# Fitting an antibody to a DUF1161 protein

How could an antibody cover exposed hydrocarbon while also satisfying the charges and amides around it? That was the problem posed by our target, a DUF1161 domain-containing protein from Pseudomonadota, where valine and isoleucine lay among lysines, glutamines and asparagines. Nothing was tested at the bench; all structures and effects on binding were a model's predictions.

The target sequence was: MRKLLLVLIPCGAAFAGSLDMSTLACKNLKINSATTLSDIQNNCVIKKQETAKGLYEVEFVNDATKKEVTCSFPSNDPKALLNSCK

The starting antibody Fv was: VH: QVQLQESGPGLVKPSETLSVTCTVSGGSISNSDVDWGWIRQPPGKGLEWIGSINYEGATLYNPSLKSRVTISVDTSKNQFSLKLSSVTAADTAVYYCARPGEGDKGGGGFNPSDAIAHWGQGTLVTVSS VL: DIQMTQSPSTLSASVGDSVTITCRASQSIVSRLAWYQQKPGKAPKLLIYKASNLQSGVPSRFSGSGSGTEFTLTISSLQPDDFATYYCQQLFQLPFTFGQGTKLEIK

A model of the two together, with the target as the first chain:
């Protein structure tokens, strides 16, 4: 008699924006999961920074498109790693 | 090297549109990944950043002026231009066109967060009845 | 907007003196600050970028320092050519605001 353990995988039905991370850049800085808050603050044209819902959000200009992108970080620590962008 | 020269009417009536054109020489707007800028200075006062444009026409504006300002580029004439609508006496200033960069650091892009290494001579625009 | 406050507003000095001009930001701008010199009837001239880097062709008697919210421009051994108005500019966050200026006058 085999009992099948049903592992509930959380269905993340979060609406993800279709941001193309492969072109997201500030000057020569390519922005990816290894990017720190300090990297953004030193290289990007910043429009706004604020704490929202326990995350530190930075709105800046994507130099590849000249359009605004908002990226979140776990805190305002300069070494905080990029969480996500929209 | 790159040279910038402003031109346009020196006198504008209140409520009308101020217009200044920057002619670029010694370099090409279409061959440069550069955000070309506008800065103004009222007589005897400090400097104010107005905005920027790149060769593709993408703009950034000072939020305090955004409702009245339009910056445009004409790569075929190697020029970029500023228009400011609904002017008042407070818009009387010397208008400078600007190129960011730390001088001859090499190729690649310069955005408006780079310091302004190249300034035009400036042109006074007076708003007066 | 990030407010940039220069001090002093006016500074009197003699040829050969050393002077320091201060620029304070209303919030951290990391090190994204420029210094400009302007003489009457002329466009500004870039002196210092990224707080401490000397622009090509600027004499080494000009130096910049600081980070975060407080920055200084130092001019050692003043020359007659140095009597001008000096502006700082933050390049961290739109709009890229300038200080109100410091006029350096001959005593």
């Amino acid at each position: 008699m085999r009992k099948l353990l049903l592992v509930l995988i959380p269905c993340g039905a979060a609406f993800a924006g279709s941001l193309d991370m492969s072109t997201l850049a500030c000057k020569n800085l390519k922005i990816n999961s290894a990017t720190t808050l300090s990297d953004i603050q030193n290289n990007c044209v910043i429009k706004k920074q604020e704490t929202a819902k326990g995350l530190y959000e930075v709105e800046f200009v994507n130099d590849a498109t000249k359009k605004e992108v908002t990226c979140s970080f776990p805190s305002n620590d300069p070494k905080a790693l990029l969480n996500s962008c929209k | 090297q790159v040279q910038l020269q402003e031109s346009g009417p020196g006198l504008v009536k209140p409520s009308e549109t101020l217009s200044v054109t920057c002619t670029v020489s010694g370099g090409s707007i279409s061959n440069s990944d550069v955000d070309w800028g506008w800065i103004r200075q009222p007589p005897g006062k400090g400097l104010e950043w107005i905005g920027s444009i790149n060769y593709e026409g993408a703009t950034l504006y000072n939020p305090s002026l955004k409702s009245r300002v339009t910056i445009s580029v004409d790569t075929s004439k190697n020029q970029f231009s500023l228009k400011l609508s609904s002017v008042t006496a407070a818009d009387t200033a010397v208008y400078y066109c600007a190129r960011p960069g730390e001088g001859d650091k090499g190729g690649g892009g310069f955005n408006p967060s780079d310091a302004i290494a190249h300034w035009g001579q400036g042109t006074l625009v007076t708003v007066s009845s | 907007d990030i407010q940039m406050t220069q001090s002093p507003s006016t500074l009197s000095a003699s040829v050969g003196d050393s002077v320091t001009i201060t620029c304070r930001a209303s919030q951290s701008i990391v090190s994204r600050l420029a210094w400009y010199q302007q003489k009457p009837g002329k466009a500004p001239k870039l002196l210092i970028y990224k707080a401490s880097n000397l622009q090509s062709g600027v004499p080494s008697r000009f130096s910049g320092s600081g980070s975060g919210t407080e920055f200084t421009l130092t001019i050692s051994s003043l020359q007659p050519d140095d009597f001008a108005t000096y502006y700082c500019q933050q390049l961290f966050q739109l709009p890229f605001t300038f200080g109100q200026g410091t006029k350096l006058e001959i005593k």

Residues were numbered sequentially along each chain, and those labelled heavy or light belonged to the antibody. Each candidate was compared with the parent sequence, the best design up to that point.

## 1. Heavy N111D and S113D, light Q93T

In CDR-H3, heavy N111 had touched target K27 and V45 and hydrogen-bonded to D63, while heavy S113 grazed target K27, N43 and V45. Light Q93, in CDR-L3, had rested on target I46 and K47.

The predicted effect was positive, and all three replacements were carried forward. Heavy D111 had no stable contact, heavy D113 brushed target K27, and heavy P112 gained target N28. Light T93 kept only target I46, to which light L94 lost its backbone hydrogen bond. Extra negative charge near a lysine may have helped, but the contacts offered no clear explanation.

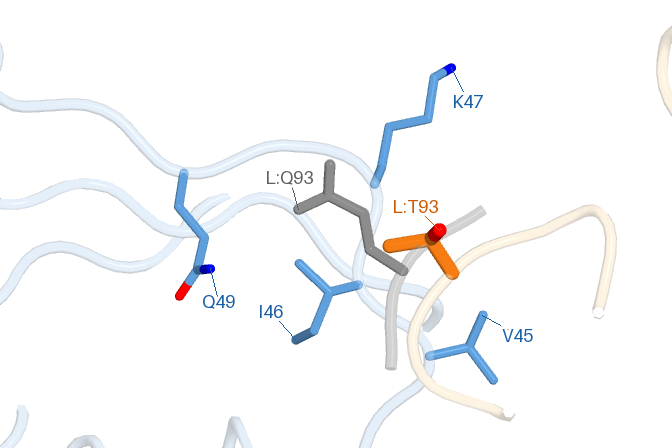
Light Q93T beside target V45, I46, K47 and Q49, with the old side chain gray, the new one orange and the target blue. The close-ups each come from a single predicted structure, whose polar contacts are dashed; the text goes by what most predictions agree on, which may be fewer bonds.

## 2. Light F92H and L94M

Both positions lay in CDR-L3. Light F92 had covered target Q41 and I46, making a backbone hydrogen bond to the latter, and light L94 had leaned on target V45.

This candidate ranked far worse and was dropped. Light H92 kept those contacts and added a hydrogen bond to target Q41. Light M94 regained the backbone bond to target I46 but traded V45 for K47. The added bonds apparently could not make up for poorer nonpolar packing.

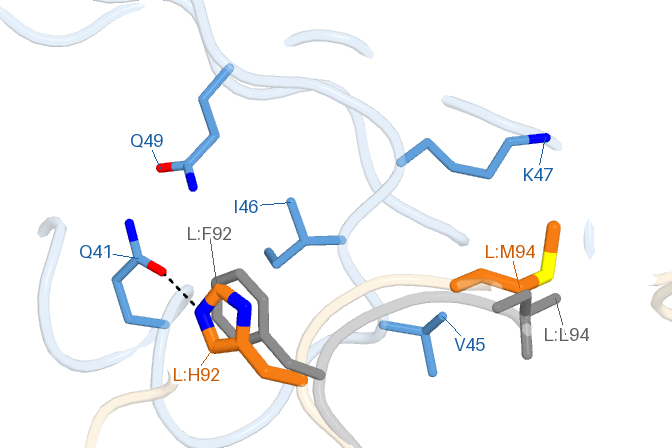
Light F92H and L94M with target Q41, V45, I46 and K47.

## 3. Heavy D114V, light V30Q and F92W

Heavy D114 had formed a salt bridge from CDR-H3 to target K27. Light V30, in CDR-L1, had met target Q41, and light F92 both Q41 and I46.

Predicted affinity was much lower, so the parent sequence stayed. The antibody could not be placed reliably, leaving the new contacts unknown. Losing the salt bridge and crowding target Q41 were both plausible causes.

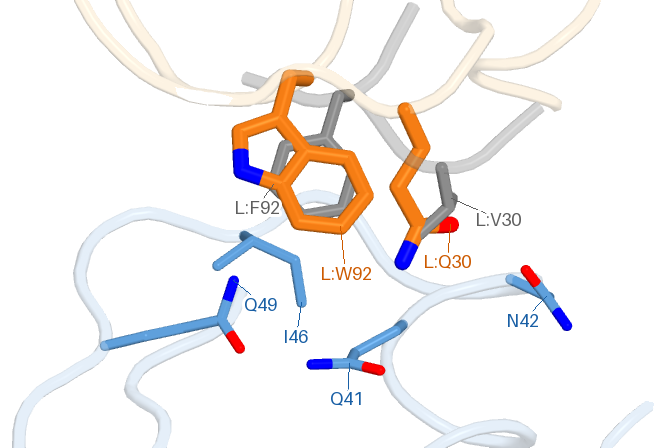
Light F92W and V30Q with target Q41, N42, I46 and Q49.

## 4. Heavy E56R, E102F and G106D

Heavy E56 sat in CDR-H2, and heavy E102 and G106 in CDR-H3. None had made lasting contact with the target.

The candidate ranked better and became the parent sequence. The new side chains made no lasting contact either, so the interface did not explain the gain. Loop shape or longer-range electrostatics might have contributed.

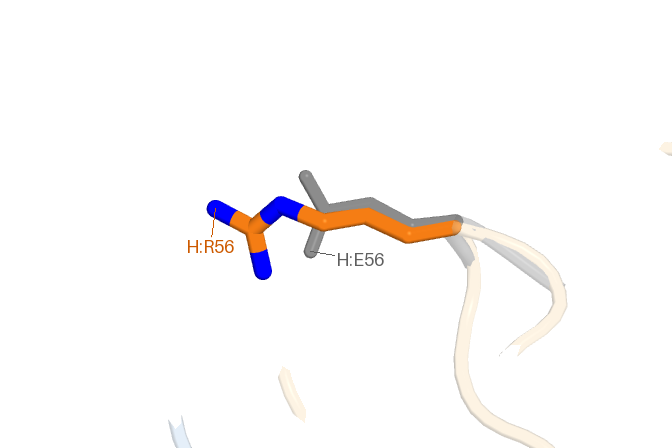
Heavy E56R, with no target residue near enough to draw.

## 5. Heavy L60I and F110L

Heavy L60, in CDR-H2, had lain against target V61 and K66, while heavy F110, in CDR-H3, had just reached target N28.

The pair was predicted to be severely damaging and was discarded. Heavy I60 held target K66 but lost V61, and heavy L110 had no steady partner. Isoleucine's branch, closer to the backbone, may have fitted less well, although the lost aromatic ring could also have mattered.

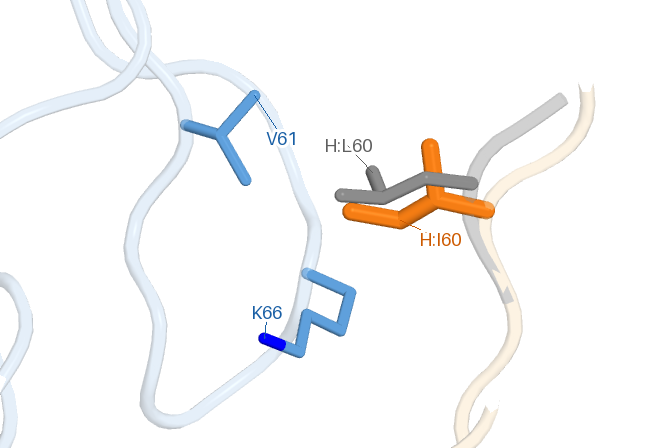
Heavy L60I with target V61 and K66.

## 6. Heavy D35E, L60V and D114S

Heavy D35, in CDR-H1, had paired with target K66 while lying near the like-charged D63. Heavy L60 had touched target V61 and K66, and heavy D114 had paired with target K27.

The predicted effect was strongly negative, and nothing was kept. No trustworthy pose emerged. Lengthening one acid, removing another and shortening the leucine may have disturbed both lysine sites at once.

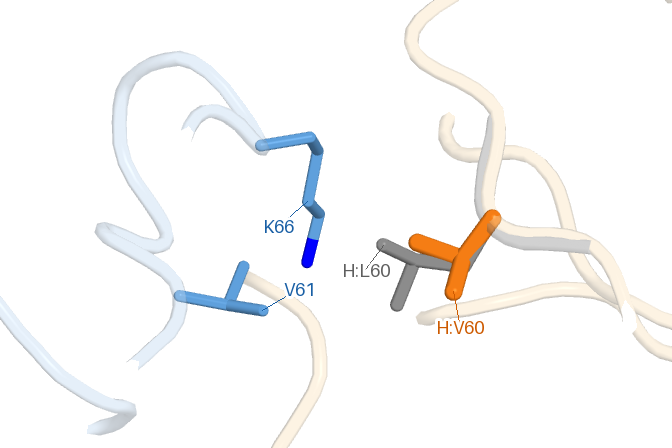
Heavy L60V, laid onto the parent sequence's pose, with target V61 and K66.

## 7. Light R32K, F92Y and L94W

Light R32, in CDR-L1, had hydrogen-bonded to the backbone of target Q41 and C44, touched N42 and sat near the positive K27. Light F92 had covered target Q41 and I46, and light L94 target V45.

The candidate ranked far below the parent sequence and was set aside, with no dependable pose. Lysine preserved the charge but lacked arginine's broad array of hydrogen-bond donors, one possible cause alongside the two bulkier replacements.

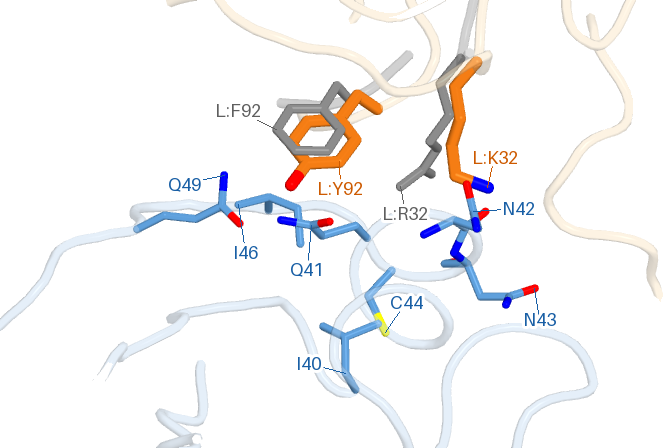
Light R32K and F92Y, laid onto the parent sequence's pose, with target Q41, N42, C44 and I46.

## 8. Heavy L60W, light F92Y

Heavy L60 had contacted target V61 and K66, and light F92 target Q41 and I46.

Predicted affinity fell sharply, and neither replacement survived. Both new residues retained the old contacts, and light Y92 added a hydrogen bond to target Q49, but the antibody shifted on the target. Accommodating the larger side chains may have compromised the overall fit.

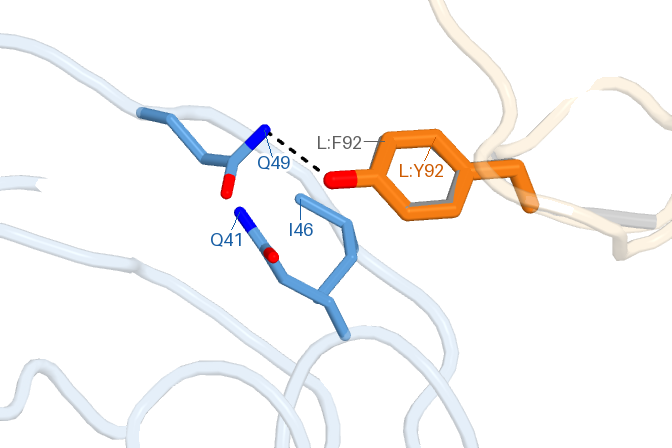
Light F92Y with target Q41, I46 and Q49.

## 9. Heavy N54E, light T93I

In this parent sequence, heavy N54 of CDR-H2 had only skimmed target K66, and light T93 had only skimmed target I46.

The pair was predicted to be advantageous, and both were carried forward. Light I93 packed against target I46 and Q49, and heavy E54 against target K66. Heavy D33 gained a salt bridge to that lysine, and heavy R56, although now near its positive charge, hydrogen-bonded to the backbone of target A64. Heavy L60 lost target K66, and light F92 lost its backbone bond. A more acidic setting for the lysine and fuller nonpolar cover for target I46 probably outweighed those losses.

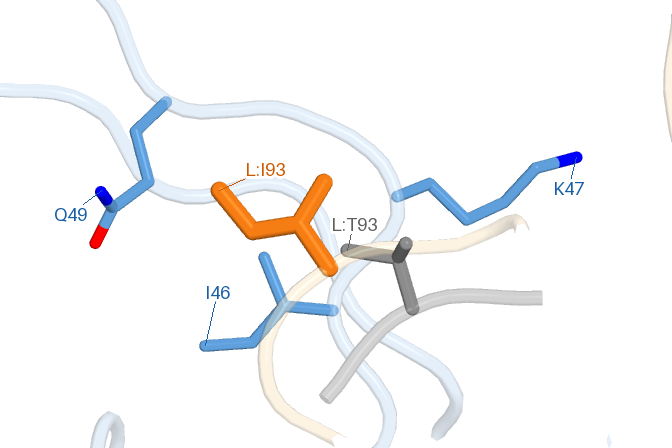
Light T93I with target I46, K47 and Q49.

## 10. Heavy E54D, light I93Y and L94W

Heavy E54 had lain along target K66, and light I93 against target I46 and Q49. Light L94 had touched target V45 and was again bonded to the I46 backbone.

This combination ranked much worse and was rejected. Both aromatics reached target K47, and light Y93 hydrogen-bonded to target Q49, but the pose moved. Heavy D54 scarcely reached target K66, and heavy D33 lost its salt bridge. The shorter acid, the added bulk or both may have loosened the hold on that lysine.

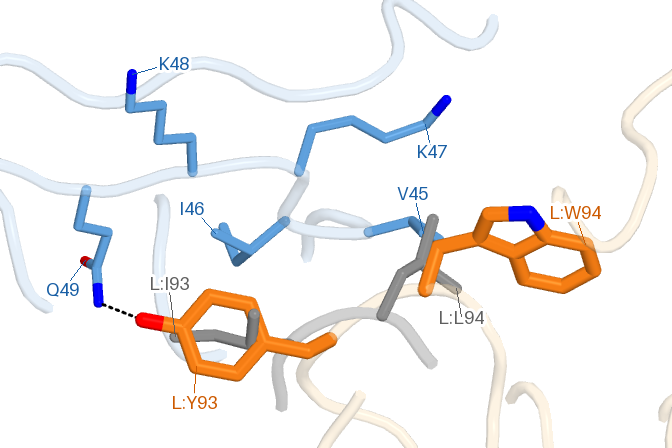
Light I93Y and L94W with target V45 through Q49.

## 11. Heavy L60F and P112D, light L94F

Heavy L60 had grazed target V45 and V61, and heavy P112, in CDR-H3, had rested on target K27 and N28. Light L94 had engaged target V45 and the I46 backbone.

The parent sequence stood, as the predicted effect was markedly negative. Heavy F60 pressed on target V61 and light F94 added target K47, but heavy D112 made only glancing contacts and heavy D33 lost its salt bridge. Proline's packing and rigidity may have been worth more than another acid.

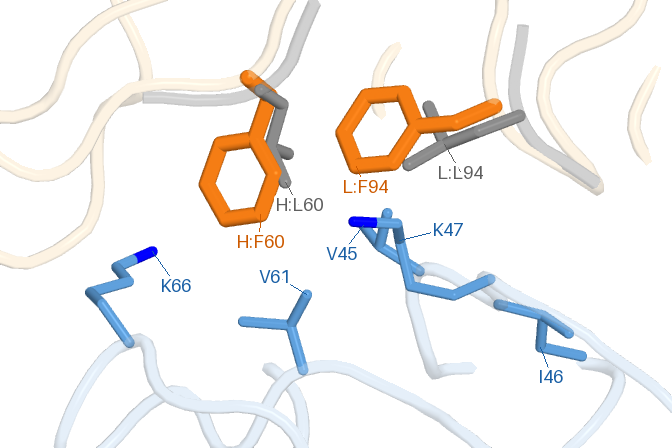
Light L94F and heavy L60F with target V45, K47, V61 and K66.

## 12. Heavy D114N, light I93L

Heavy D114 had bridged to target K27, and light I93 had covered target I46 and Q49.

Predicted affinity was far lower, and the pair was dropped. Heavy N114 merely brushed target V45, heavy P112 lost target K27 and N28, and light L93 exchanged target Q49 for K47. Since asparagine nearly matched aspartate in size, the missing charge was a likely cause, though its effect was not isolated.

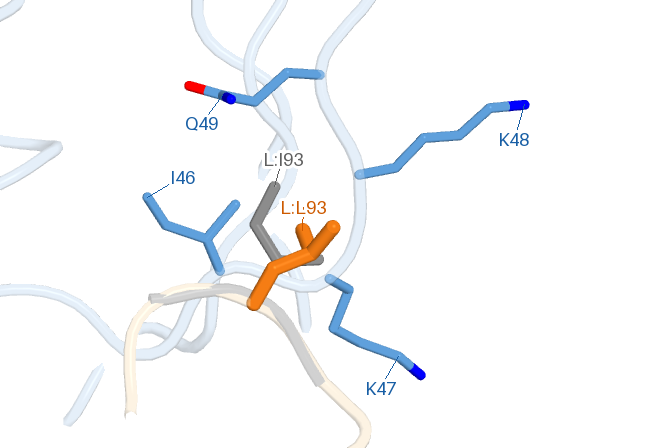
Light I93L with target I46 through Q49.

## 13. Heavy R56K and P112I, light F92R

Heavy R56 had bonded to the target A64 backbone, and heavy P112 had met target K27 and N28. Light F92 had spanned target Q41, I46 and Q49.

These replacements were predicted to be highly damaging and went no further. With no reliable pose, any explanation was tentative: a charge beside target I46 and a looser CDR-H3 could each have hurt.

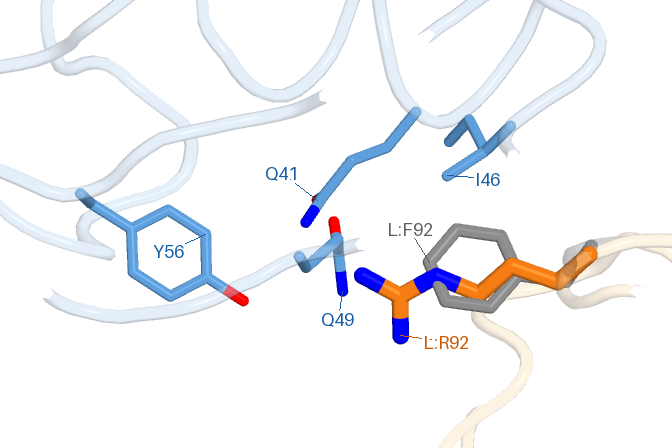
Light F92R, laid onto the parent sequence's pose, with target Q41, I46, Q49 and Y56.

## 14. Heavy F110H and D113G, light F96M

All three had made faint contacts: heavy F110 with target N28, heavy D113 with target K27, and light F96, in CDR-L3, with target V45.

The candidate ranked far worse and was not retained. None of the new residues held a contact, and heavy P112 lost its packing, although heavy F102 reached target K27. The original residues may have supported the loops' shapes despite touching the target so little.

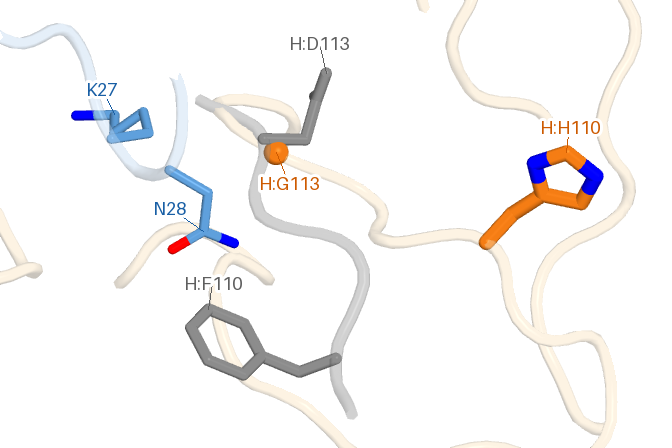
Heavy D113G and F110H with target K27 and N28.

## 15. Heavy D33E, light R32T and F92M

Heavy D33, in CDR-H1, had paired with target K66. Light R32 had bonded to the backbone of target Q41 and C44, and light F92 had covered target Q41, I46 and Q49.

A large negative effect was predicted, leaving the parent sequence in place. Heavy E33 and light T32 both lost steady contact, while light M92 kept target Q41 and I46 and gained a backbone bond but lost Q49. Threonine was probably too short, and glutamate may have misplaced its charge.

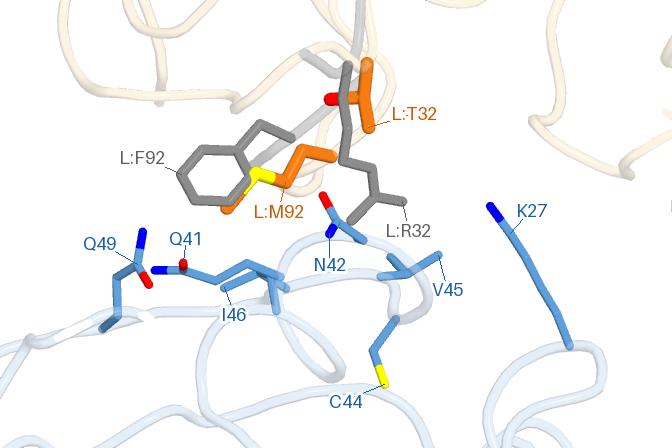
Light R32T and F92M with target Q41, N42, C44, I46 and Q49.

## 16. Heavy D33T and L60R, light I93V

Heavy D33 had bridged to target K66, heavy L60 had skimmed target V45 and V61, and light I93 had touched target I46 and Q49.

Predicted affinity dropped steeply, and the candidate was discarded. No credible pose was found. Removing an acid and adding a base near target K66 could have made that region less welcoming to the lysine.

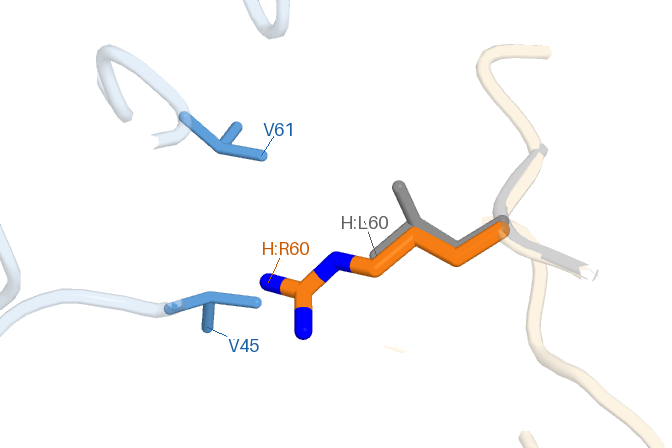
Heavy L60R, laid onto the parent sequence's pose, with target V45 and V61.

## What the target asked of a binder

Candidate 9 was the best overall and ranked far better than the start. It carried heavy N54E, E56R, E102F, G106D, N111D and S113D, with light Q93I reached by way of threonine.

Its sequence was: VH: QVQLQESGPGLVKPSETLSVTCTVSGGSISNSDVDWGWIRQPPGKGLEWIGSIEYRGATLYNPSLKSRVTISVDTSKNQFSLKLSSVTAADTAVYYCARPGFGDKDGGGFDPDDAIAHWGQGTLVTVSS VL: DIQMTQSPSTLSASVGDSVTITCRASQSIVSRLAWYQQKPGKAPKLLIYKASNLQSGVPSRFSGSGSGTEFTLTISSLQPDDFATYYCQQLFILPFTFGQGTKLEIK

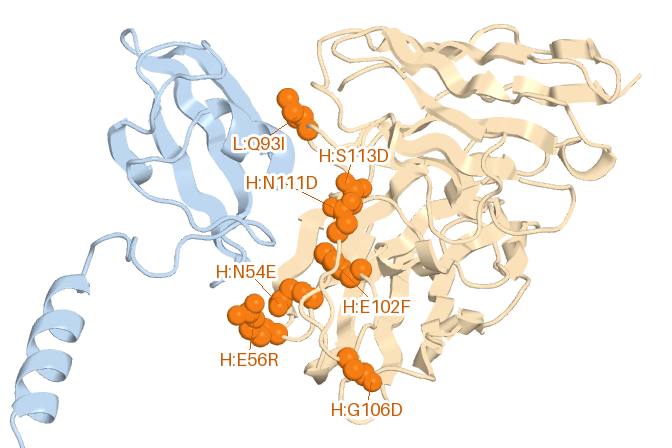
The final complex, with the target pale blue, the binder pale orange and side chains that differ from the start as orange spheres.

Because replacements always came in groups, lessons about single positions remained inferences. The predictions favored acids around two target lysines: heavy D33, D35 and E54 at K66, and heavy D114 at K27, with heavy P112 packing alongside.

Along the target stretch from Q41 to Q49, they favored light R32 for backbone hydrogen bonds and closely fitted nonpolar side chains for the rest. Light V30 lay on target Q41, light F92 and I93 over target I46 and Q49, and light L94 on target V45.

They disfavored candidates that neutralized or resized those acids, enlarged the CDR-L3 side chains, or replaced heavy L60, heavy P112, light R32 or light F92. Extra hydrogen bonds did not rescue such candidates. Above all, the predictions favored well-placed carboxylates at the lysines and snug hydrophobic cover between them.